Substitutions in a nanobody modelled against a thioredoxin family protein from Azovibrio restrictus

Target sequence: MDACSAPPRFRVFCLCAEWCATCREFQPLFERVAARHDQVDFHWVDVETHGDWADALDIETFPTLAVFQDELVLHYGPTYPKELVYVRTLETLLALDAEAARAYVDQDPQRLAWQQAADVEALRGYGRQLAAG

Starting nanobody: QVQLQESGGGLVQAGGSLRLSCAASGSTSNIYTMGWYRQAPGKEREQVAGIRRRGRTKYADSVKGRFTISRDNDTVYLQMNSLKPEDTAVYYCAAKEPGTYENLEPTYYWGQGTQVTVSS

Here is the predicted structure of the unmutated complex.
């Protein structure tokens, strides 16, 4: 039985707040990079204005980046707001096919732990809402 | 660089009310969360209530419905109603700056504390 899997789908969240200067500095870069990757869903999330699902988020740094391939979280943590560093880091993750992404997660206990984290599950739920709507 | 000044503590009978206030001064532009913690003798410090810059609040289960946190710029208030002897503690104002790529750990600032005593 041959199964033709769809290509992996990427979603990128930036968790930020408008009063944060580093967030305001990063947002134009985030938007420019999003424009160059039209097959990837980029979402700017202001943690001050989102609903009850945001209560699960325990954000300790701004900006915080979350990168998903389907339901698999590849990165959850701070992002460096300089273009070359951000772009190289992001595009390395976006180049992973499903098998490579799974291996990438399985090699690191922190990445494995992220898969069970409450705030990651809240972001998955939000991502599913965005896809449905 | 951030200083916190609490006021409003005291002695009150069970069922009574108190209002705590805390004014932040200094370099406050990066304060994300302000709030109140408490520590009873022999117990660990616990968060009572927090409020984000734009007003989102959270509360410990033990105080929900009785305590209300509010914020006016760099001053935070805790209205404490229906007080119980179990609420007796030193109450500490806290302010938190988020981490950045240069310093990943949040920075916490603490007041010196104000005593709340609830008699039966």
């Amino acid at each position: 039985m041959d199964a033709c899997s769809a290509p992996p789908r990427f979603r990128v969240f930036c968790l930020c707040a408008e009063w944060c200067a580093t967030c305001r500095e990063f947002q134009p870069l985030f938007e420019r990079v999003a424009a160059r990757h039209d097959q990837v869903d980029f979402h700017w999330v202001d943690v001050e204005t989102h609903g009850d699902w945001a209560d699960a988020l325990d954000i300790e740094t701004f900006p915080t980046l979350a990168v998903f391939q389907d339901e698999l979280v590849l990165h959850y943590g701070p992002t460096y707001p300089k273009e070359l560093v951000y772009v190289r880091t992001l595009e390395t993750l976006l180049a992973l096919d499903a098998e490579a992404a799974r291996a990438y997660v399985d090699q690191d206990p922190q990445r494995l732990a992220w898969q069970q984290a409450a705030d990651v599950e809240a972001l998955r739920g939000y991502g599913r809402q965005l896809a449905a709507g | 660089q951030v200083q916190l000044q609490e006021s409003g503590g005291g002695l009150v009978q069970a069922g009574g009310s108190l209002r705590l206030s805390c004014a932040a001064s200094g370099s406050t532009s990066n304060i994300y969360t302000m709030g109140w913690y408490r520590q009873a003798p022999g117990k660990e410090r616990e968060q009572v209530a927090g409020i984000r810059r734009r007003g989102r609040t959270k509360y410990a289960d033990s105080v929900k419905g009785r305590f209300t946190i509010s914020r006016d710029n760099d001053t935070v208030y805790l209205q404490m109603n229906s007080l119980k002897p179990e609420d007796t503690a030193v109450y500490y104002c806290a302010a938190k700056e988020p981490g950045t790529y240069e310093n990943l750990e949040p920075t916490y600032y603490w007041g010196q504390g104000t005593q709340v005593t609830v008699s039966s």

The site on this thioredoxin family protein consisted mostly of loops. It combined hydrophobic surface at Trp19 and Phe62, acidic residues including Glu48, Asp55 and Glu60, and a stretch around Tyr80. All structures and binding outcomes were predictions from modelled complexes, not measurements.

Each candidate was built from, and compared with, the best design so far, the incumbent. Substitutions were always in the binder. Numbering is sequential along each chain and follows no antibody scheme.

1. Tyr32 to Asp in CDR1 was paired with Leu104 to Phe in CDR3. The tyrosine had packed against target Trp19, Val47 and Phe62, the leucine against Thr61 and Pro78. Predicted affinity fell, and the starting design stayed. The candidate could not be placed reliably, so contacts offered no explanation, although a carboxylate would plausibly suit that hydrophobic patch poorly.

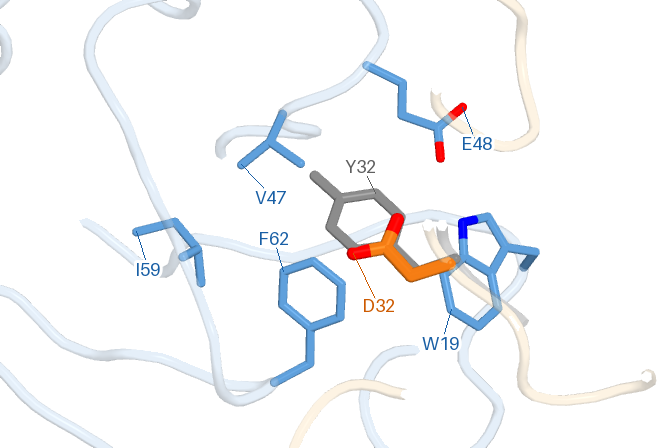
Tyr32 to Asp near target Trp19, Val47 and Phe62, with the old side chain gray, the new one orange and target residues blue. Here and below, any dashes link polar atoms that lie close in one sampled model; a bond that most other predictions lack is treated as absent in the text.

2. Tyr32, on that same patch, was changed to Leu, and Gly99 in CDR3 to Arg. The glycine had formed backbone-to-backbone hydrogen bonds with target Glu60 and Phe62. The modelled interface improved, and both substitutions were carried forward. Leu32 packed against target Trp19, Glu60 and Phe62. Arg99 kept the backbone bonds, adding a salt bridge to Glu60 and a hydrogen bond to Thr61. Binder Arg56 and Lys96 gained salt bridges to target Asp58 and Glu60, respectively, suggesting better charge pairing overall.

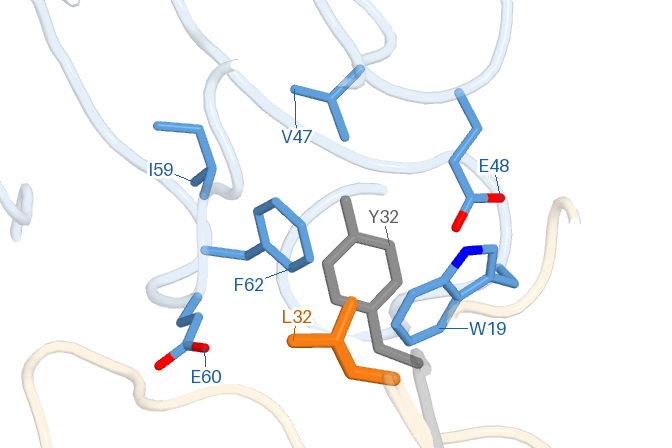
Tyr32 to Leu near target Trp19, Glu60 and Phe62.

3. Arg99 to Gly removed the side chain engaging target Glu60 and Thr61, while Tyr101 to Pro replaced a CDR3 ring lying on target Pro78, Thr79 and Tyr80. The pair was predicted to be harmful and was dropped. The binder shifted, with Pro101 meeting target Thr22, Pro63, Tyr80 and Pro81. Gly99 kept only the backbone bonds, and new CDR2 contacts apparently did not compensate.

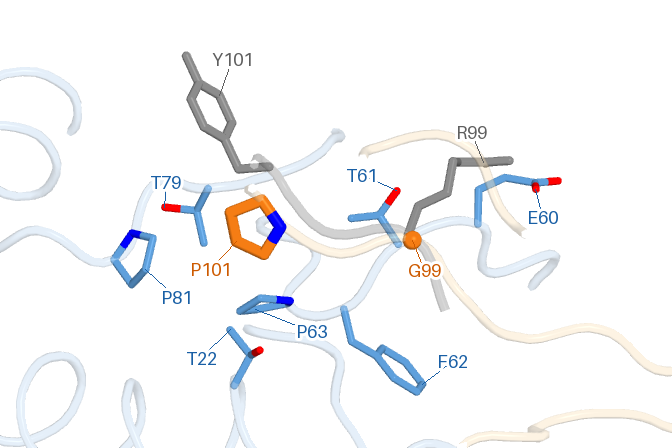
Tyr101 to Pro and Arg99 to Gly near target Thr22, Glu60, Thr61 and Phe62.

4. Arg54 in CDR2, which rested against target Glu48, became Lys. Pro98 in CDR3, which touched target Trp19 and Phe62, became Tyr. Predicted affinity rose, making this the incumbent. Lys54 formed a salt bridge with target Glu18 and a backbone hydrogen bond with Glu48, while Tyr98 extended the packing to Cys20. Either the new charge pair or the broader ring could have been responsible.

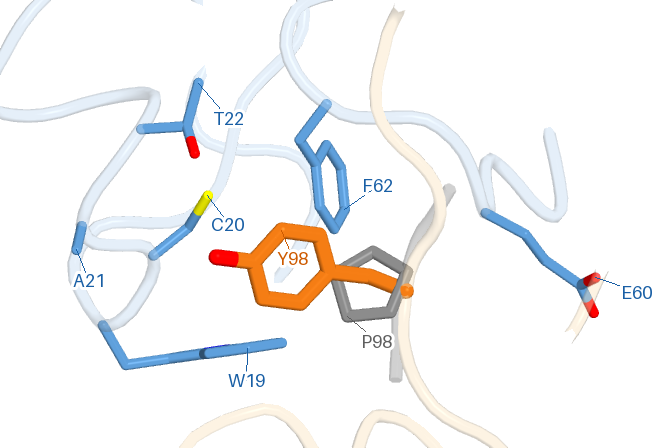
Pro98 to Tyr near target Trp19, Cys20 and Phe62.

5. Tyr98 to Leu altered the contact with target Trp19, Cys20 and Phe62, and Glu102 to Leu replaced a hydrogen-bond partner of target Tyr80. The modelled interface deteriorated sharply, and neither was kept. Leu98 still reached all three residues, but Leu102 made no lasting contact and binder Arg99 lost its salt bridge. The missing polar bonds may have compounded the loss of the ring.

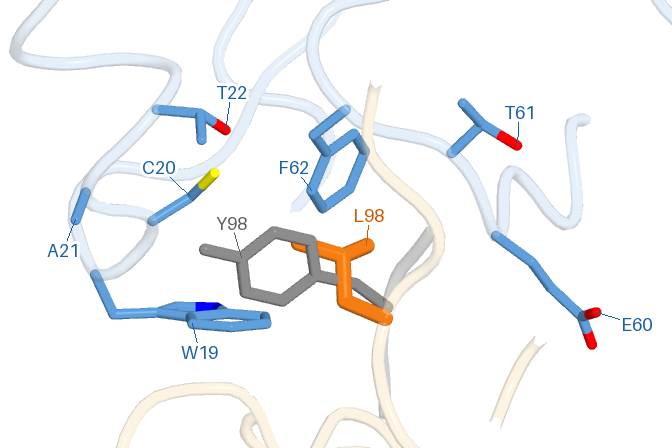
Tyr98 to Leu near target Trp19, Cys20 and Phe62.

6. Tyr98 to Ser and Tyr101 to Ile replaced the rings on the target's Trp19 patch and Pro78–Tyr80 stretch. Together they were predicted to impair binding severely and were discarded. Ser98 no longer reached target Cys20, while Ile101 kept the tyrosine's partners. Smaller side chains probably covered these surfaces less fully.

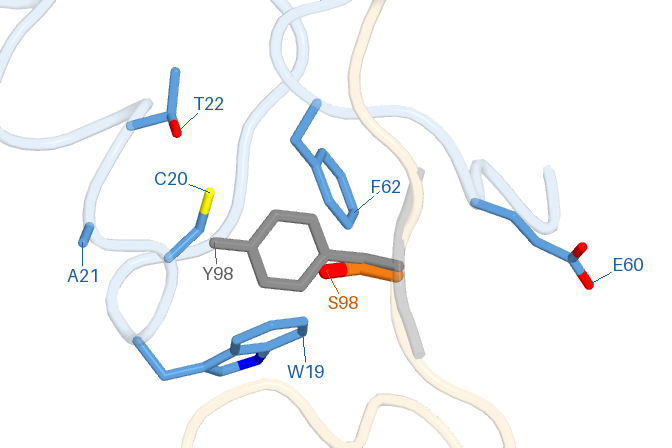
Tyr98 to Ser near target Trp19, Cys20 and Phe62.

7. Lys96, salt-bridged to target Glu60, was changed to Asn, and Tyr98, on the Trp19 patch, to Ala. Predicted affinity fell, leaving the incumbent in place. Asn96 only grazed Glu60 and Ala98 lost target Cys20, so reduced charge pairing and reduced packing were both plausible causes.

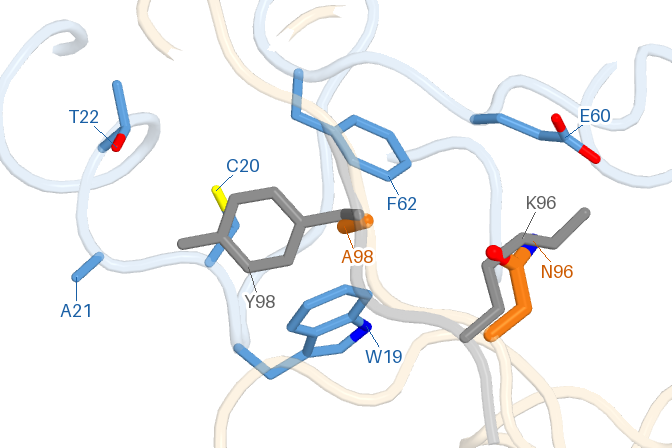
Tyr98 to Ala and Lys96 to Asn near target Trp19, Cys20 and Glu60.

8. In CDR3, Leu104 to Pro was combined with Pro106 to His. The leucine had touched target Pro78, whereas the proline had no stable contact. The combination was predicted to be helpful and became the incumbent. Pro104 made no stable contact, but His106 packed against and hydrogen-bonded to target Glu60, and binder Tyr98 gained a hydrogen bond to target Thr22. These gains seemingly outweighed losses that included the Arg99 salt bridge.

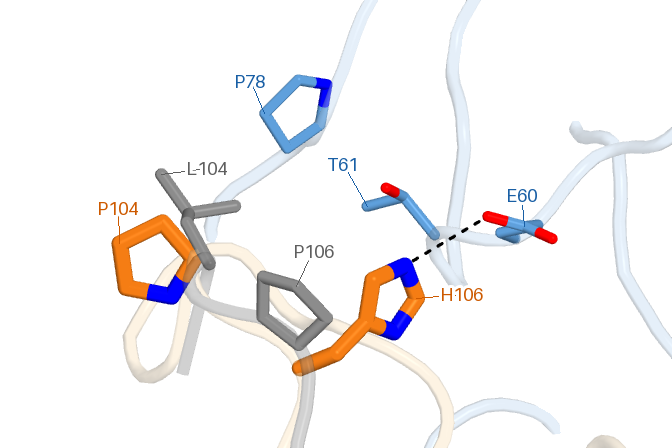
Leu104 to Pro and Pro106 to His near target Glu60, Thr61 and Pro78.

9. Lys54, beside target Glu18 and Glu48, reverted to Arg, and Tyr101, on Pro78–Tyr80, became Pro. Predicted affinity fell steeply, and the candidate was rejected. Both residues kept their partners, and Pro101 even added a backbone hydrogen bond to target Tyr80. The contacts did not explain so large a drop, though proline may have constrained the loop unfavorably.

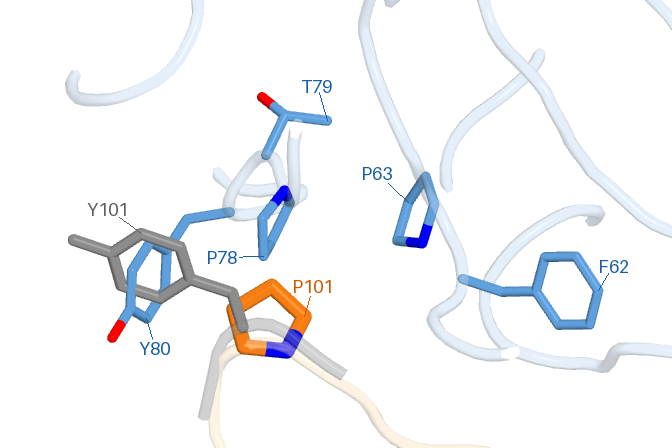
Tyr101 to Pro near target Pro78, Thr79 and Tyr80.

10. Arg56 to Phe replaced a CDR2 residue salt-bridged to target Asp55 and Asp58, while Tyr101 to Phe removed the hydroxyl from the ring on Pro78–Tyr80. The modelled interface deteriorated, so neither was retained. Phe101 packed as before, but Phe56 merely rested on Asp55. The lost salt bridges were the likelier cause.

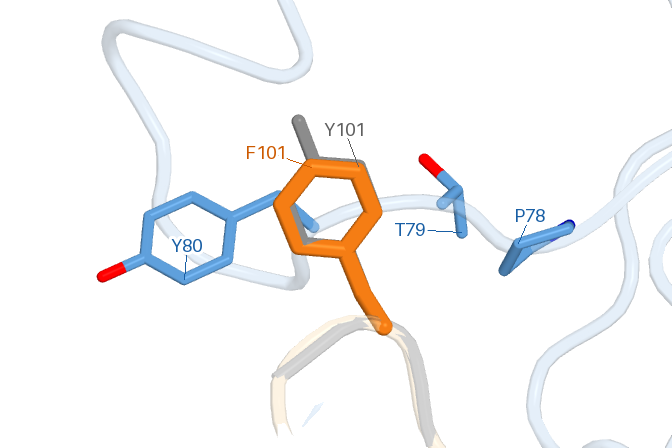
Tyr101 to Phe near target Pro78, Thr79 and Tyr80.

11. Ile31 to Val and Arg53 to Ile both lay by target Trp19, which the isoleucine had brushed and the arginine had packed against. The pair was predicted to impair binding and was set aside. Both contacts persisted, leaving little explanation beyond looser packing of binder Arg56 against target Asp58.

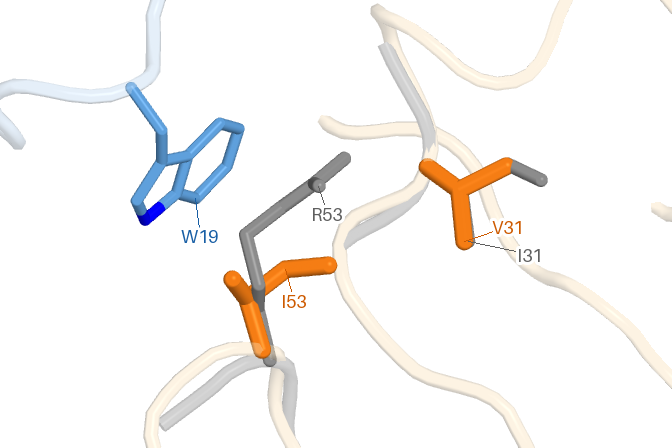
Arg53 to Ile and Ile31 to Val near target Trp19.

12. Arg53, on target Trp19, became Gly, and Tyr101, on Pro78–Tyr80, became Arg. Predicted affinity declined, and the incumbent stood. Gly53 hardly touched the target, and Arg101 lost target Thr79. Salt bridges from binder Arg52 to target Glu48 and from binder Lys58 to target Asp58 also disappeared, suggesting a disturbed CDR2.

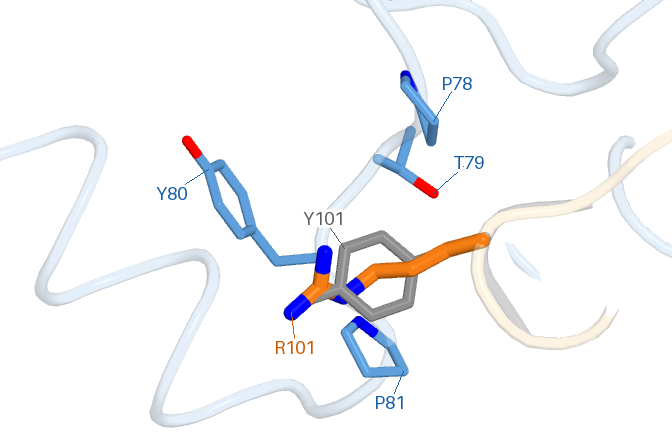
Tyr101 to Arg near target Pro78, Thr79 and Tyr80.

13. Tyr98 to Arg and Tyr101 to Asp put charges where rings had met target Trp19, Cys20, Thr22 and Phe62, and Pro78–Tyr80, respectively. They were predicted to be very harmful and were not kept. No dependable binding arrangement emerged, so the cost of burying charge on these surfaces was only a possible explanation.

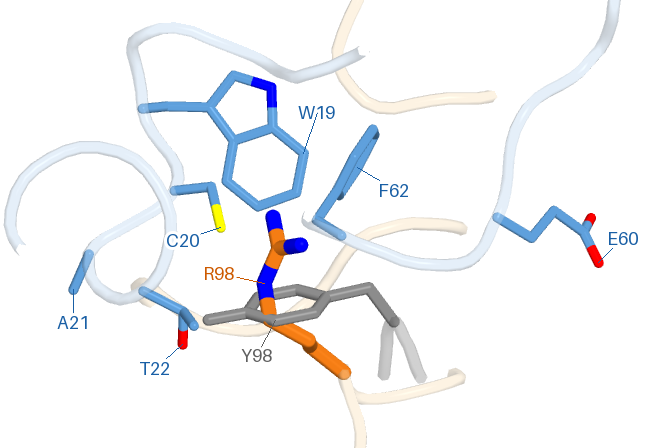
Tyr98 to Arg, laid onto the earlier design's pose, near target Trp19, Cys20 and Phe62.

14. Asn30, which had no consistent target contact, was changed to Val, and Arg53, on target Trp19, to Gln. The pair was predicted to be harmless but offered no clear gain, so the incumbent stayed. Val30 likewise made no lasting contact, and Gln53 still packed against Trp19, suggesting that this position did not require a charge.

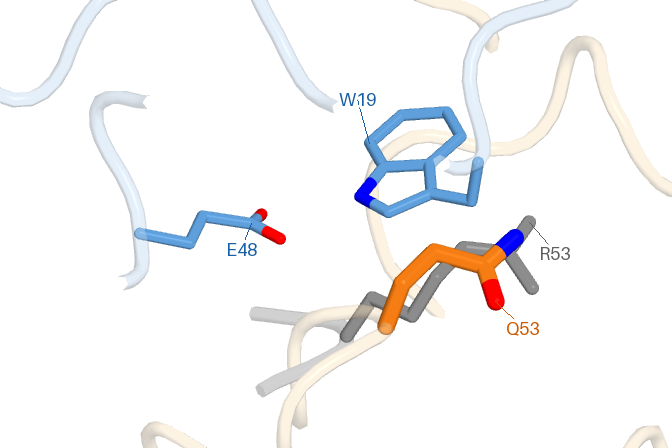
Arg53 to Gln near target Trp19 and Glu48.

15. Ile31, at the edge of target Trp19, became Leu, and Arg52 became Lys. The arginine had formed salt bridges with target Glu48 and Asp58 and a hydrogen bond to the Ile59 backbone. The modelled interface deteriorated, and both were dropped. Leu31 stayed peripheral, while Lys52 kept only the Asp58 bridge. Lysine's single amino group probably could not span the partners that arginine's broad guanidinium group had held.

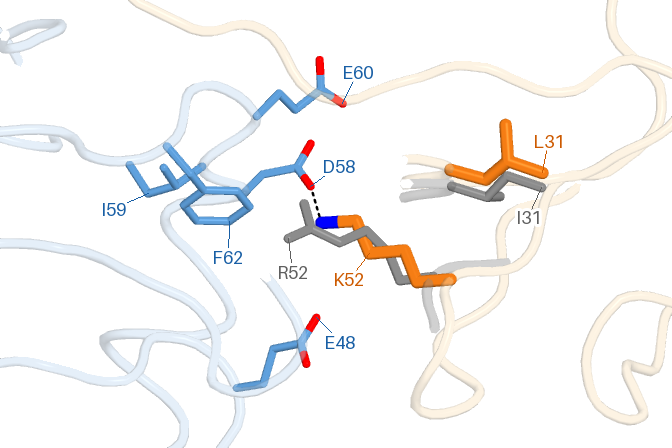
Arg52 to Lys and Ile31 to Leu near target Glu48, Asp58 and Ile59.

16. Ser29 to Tyr changed a residue skimming target Trp19, and Arg99 to Asn one hydrogen-bonded to target Thr61 and the Glu60 and Phe62 backbone. Predicted affinity fell, and the incumbent remained. Tyr29 gained no real packing. Asn99 preserved the backbone bonds but lost the bond to Thr61, perhaps through its shorter reach.

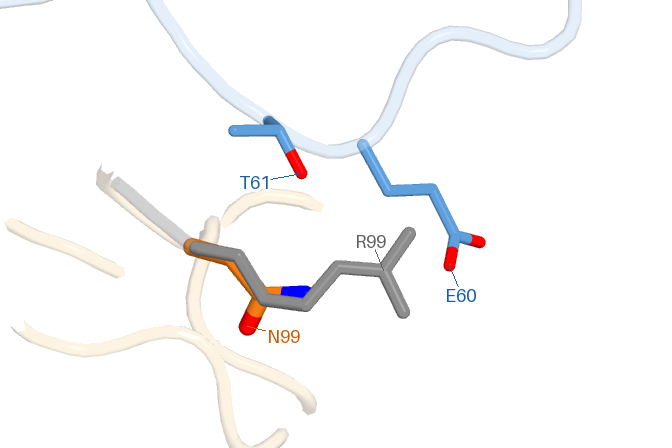
Arg99 to Asn near target Glu60 and Thr61.

17. Thr100, lightly touching target Thr22, Thr61 and Phe62, became Val, and Tyr101, on Pro78–Tyr80, became Arg. The substitutions were predicted to impair binding greatly and were rejected. Val100 packed against Thr22, while Arg101 again missed Thr79. Poorer coverage of that stretch may have contributed, but these modest changes did not account for the size of the loss.

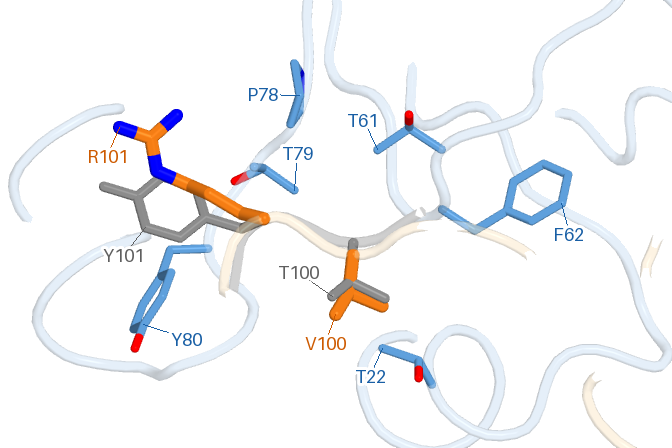
Tyr101 to Arg and Thr100 to Val near target Thr22, Pro78, Thr79 and Tyr80.

18. Tyr98 to Asp and Arg99 to Gln altered the neighbors that had engaged the target's Trp19 patch and Glu60–Phe62 loop. Predicted affinity dropped sharply, and neither was adopted. The model found no reliable placement. Trading a ring and a cation for an acid and an amide plausibly mismatched this hydrophobic surface and its acidic rim.

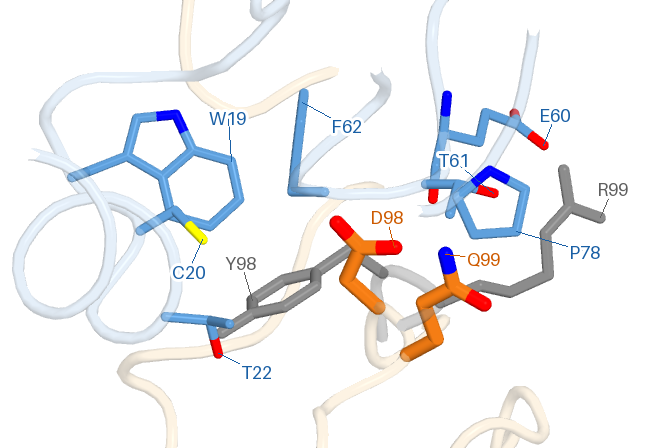
Arg99 to Gln and Tyr98 to Asp, laid onto the earlier design's pose, near target Trp19, Glu60 and Phe62.

Candidate 8 was the best overall, with a confidently modelled interface and far better predicted binding than the start. It carried Tyr32 to Leu, Arg54 to Lys, Pro98 to Tyr, Gly99 to Arg, Leu104 to Pro and Pro106 to His.

Final nanobody: QVQLQESGGGLVQAGGSLRLSCAASGSTSNILTMGWYRQAPGKEREQVAGIRRKGRTKYADSVKGRFTISRDNDTVYLQMNSLKPEDTAVYYCAAKEYRTYENPEHTYYWGQGTQVTVSS

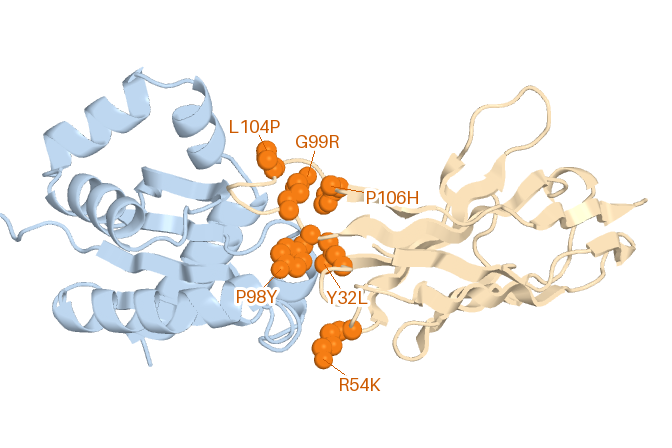
The whole final complex, with the target pale blue, the binder pale orange and side chains that differ from the start as orange spheres.

Because substitutions came in pairs, individual preferences remained inferences. On the target's Trp19 and Phe62 patch, the predictions favored Leu at binder position 32 and Tyr at 98, with Arg or Gln at 53 against Trp19. Along target Pro78–Tyr80, they favored Tyr101 and a hydrogen-bonding Glu102. The acidic residues appeared to call for basic partners: binder Arg52 for target Glu48 and Asp58, Lys54 for Glu18, Arg56 for Asp55 and Asp58, Lys58 for Asp58, and Lys96 for Glu60. Binder His106 supplied a further hydrogen bond to target Glu60, and Arg99 held the Glu60–Phe62 loop through both backbone and side chain. The predictions argued against Asp at binder position 32, small, aliphatic or charged replacements for Tyr98 and Tyr101, and giving up the bonding reach of the arginines at 52, 56 and 99.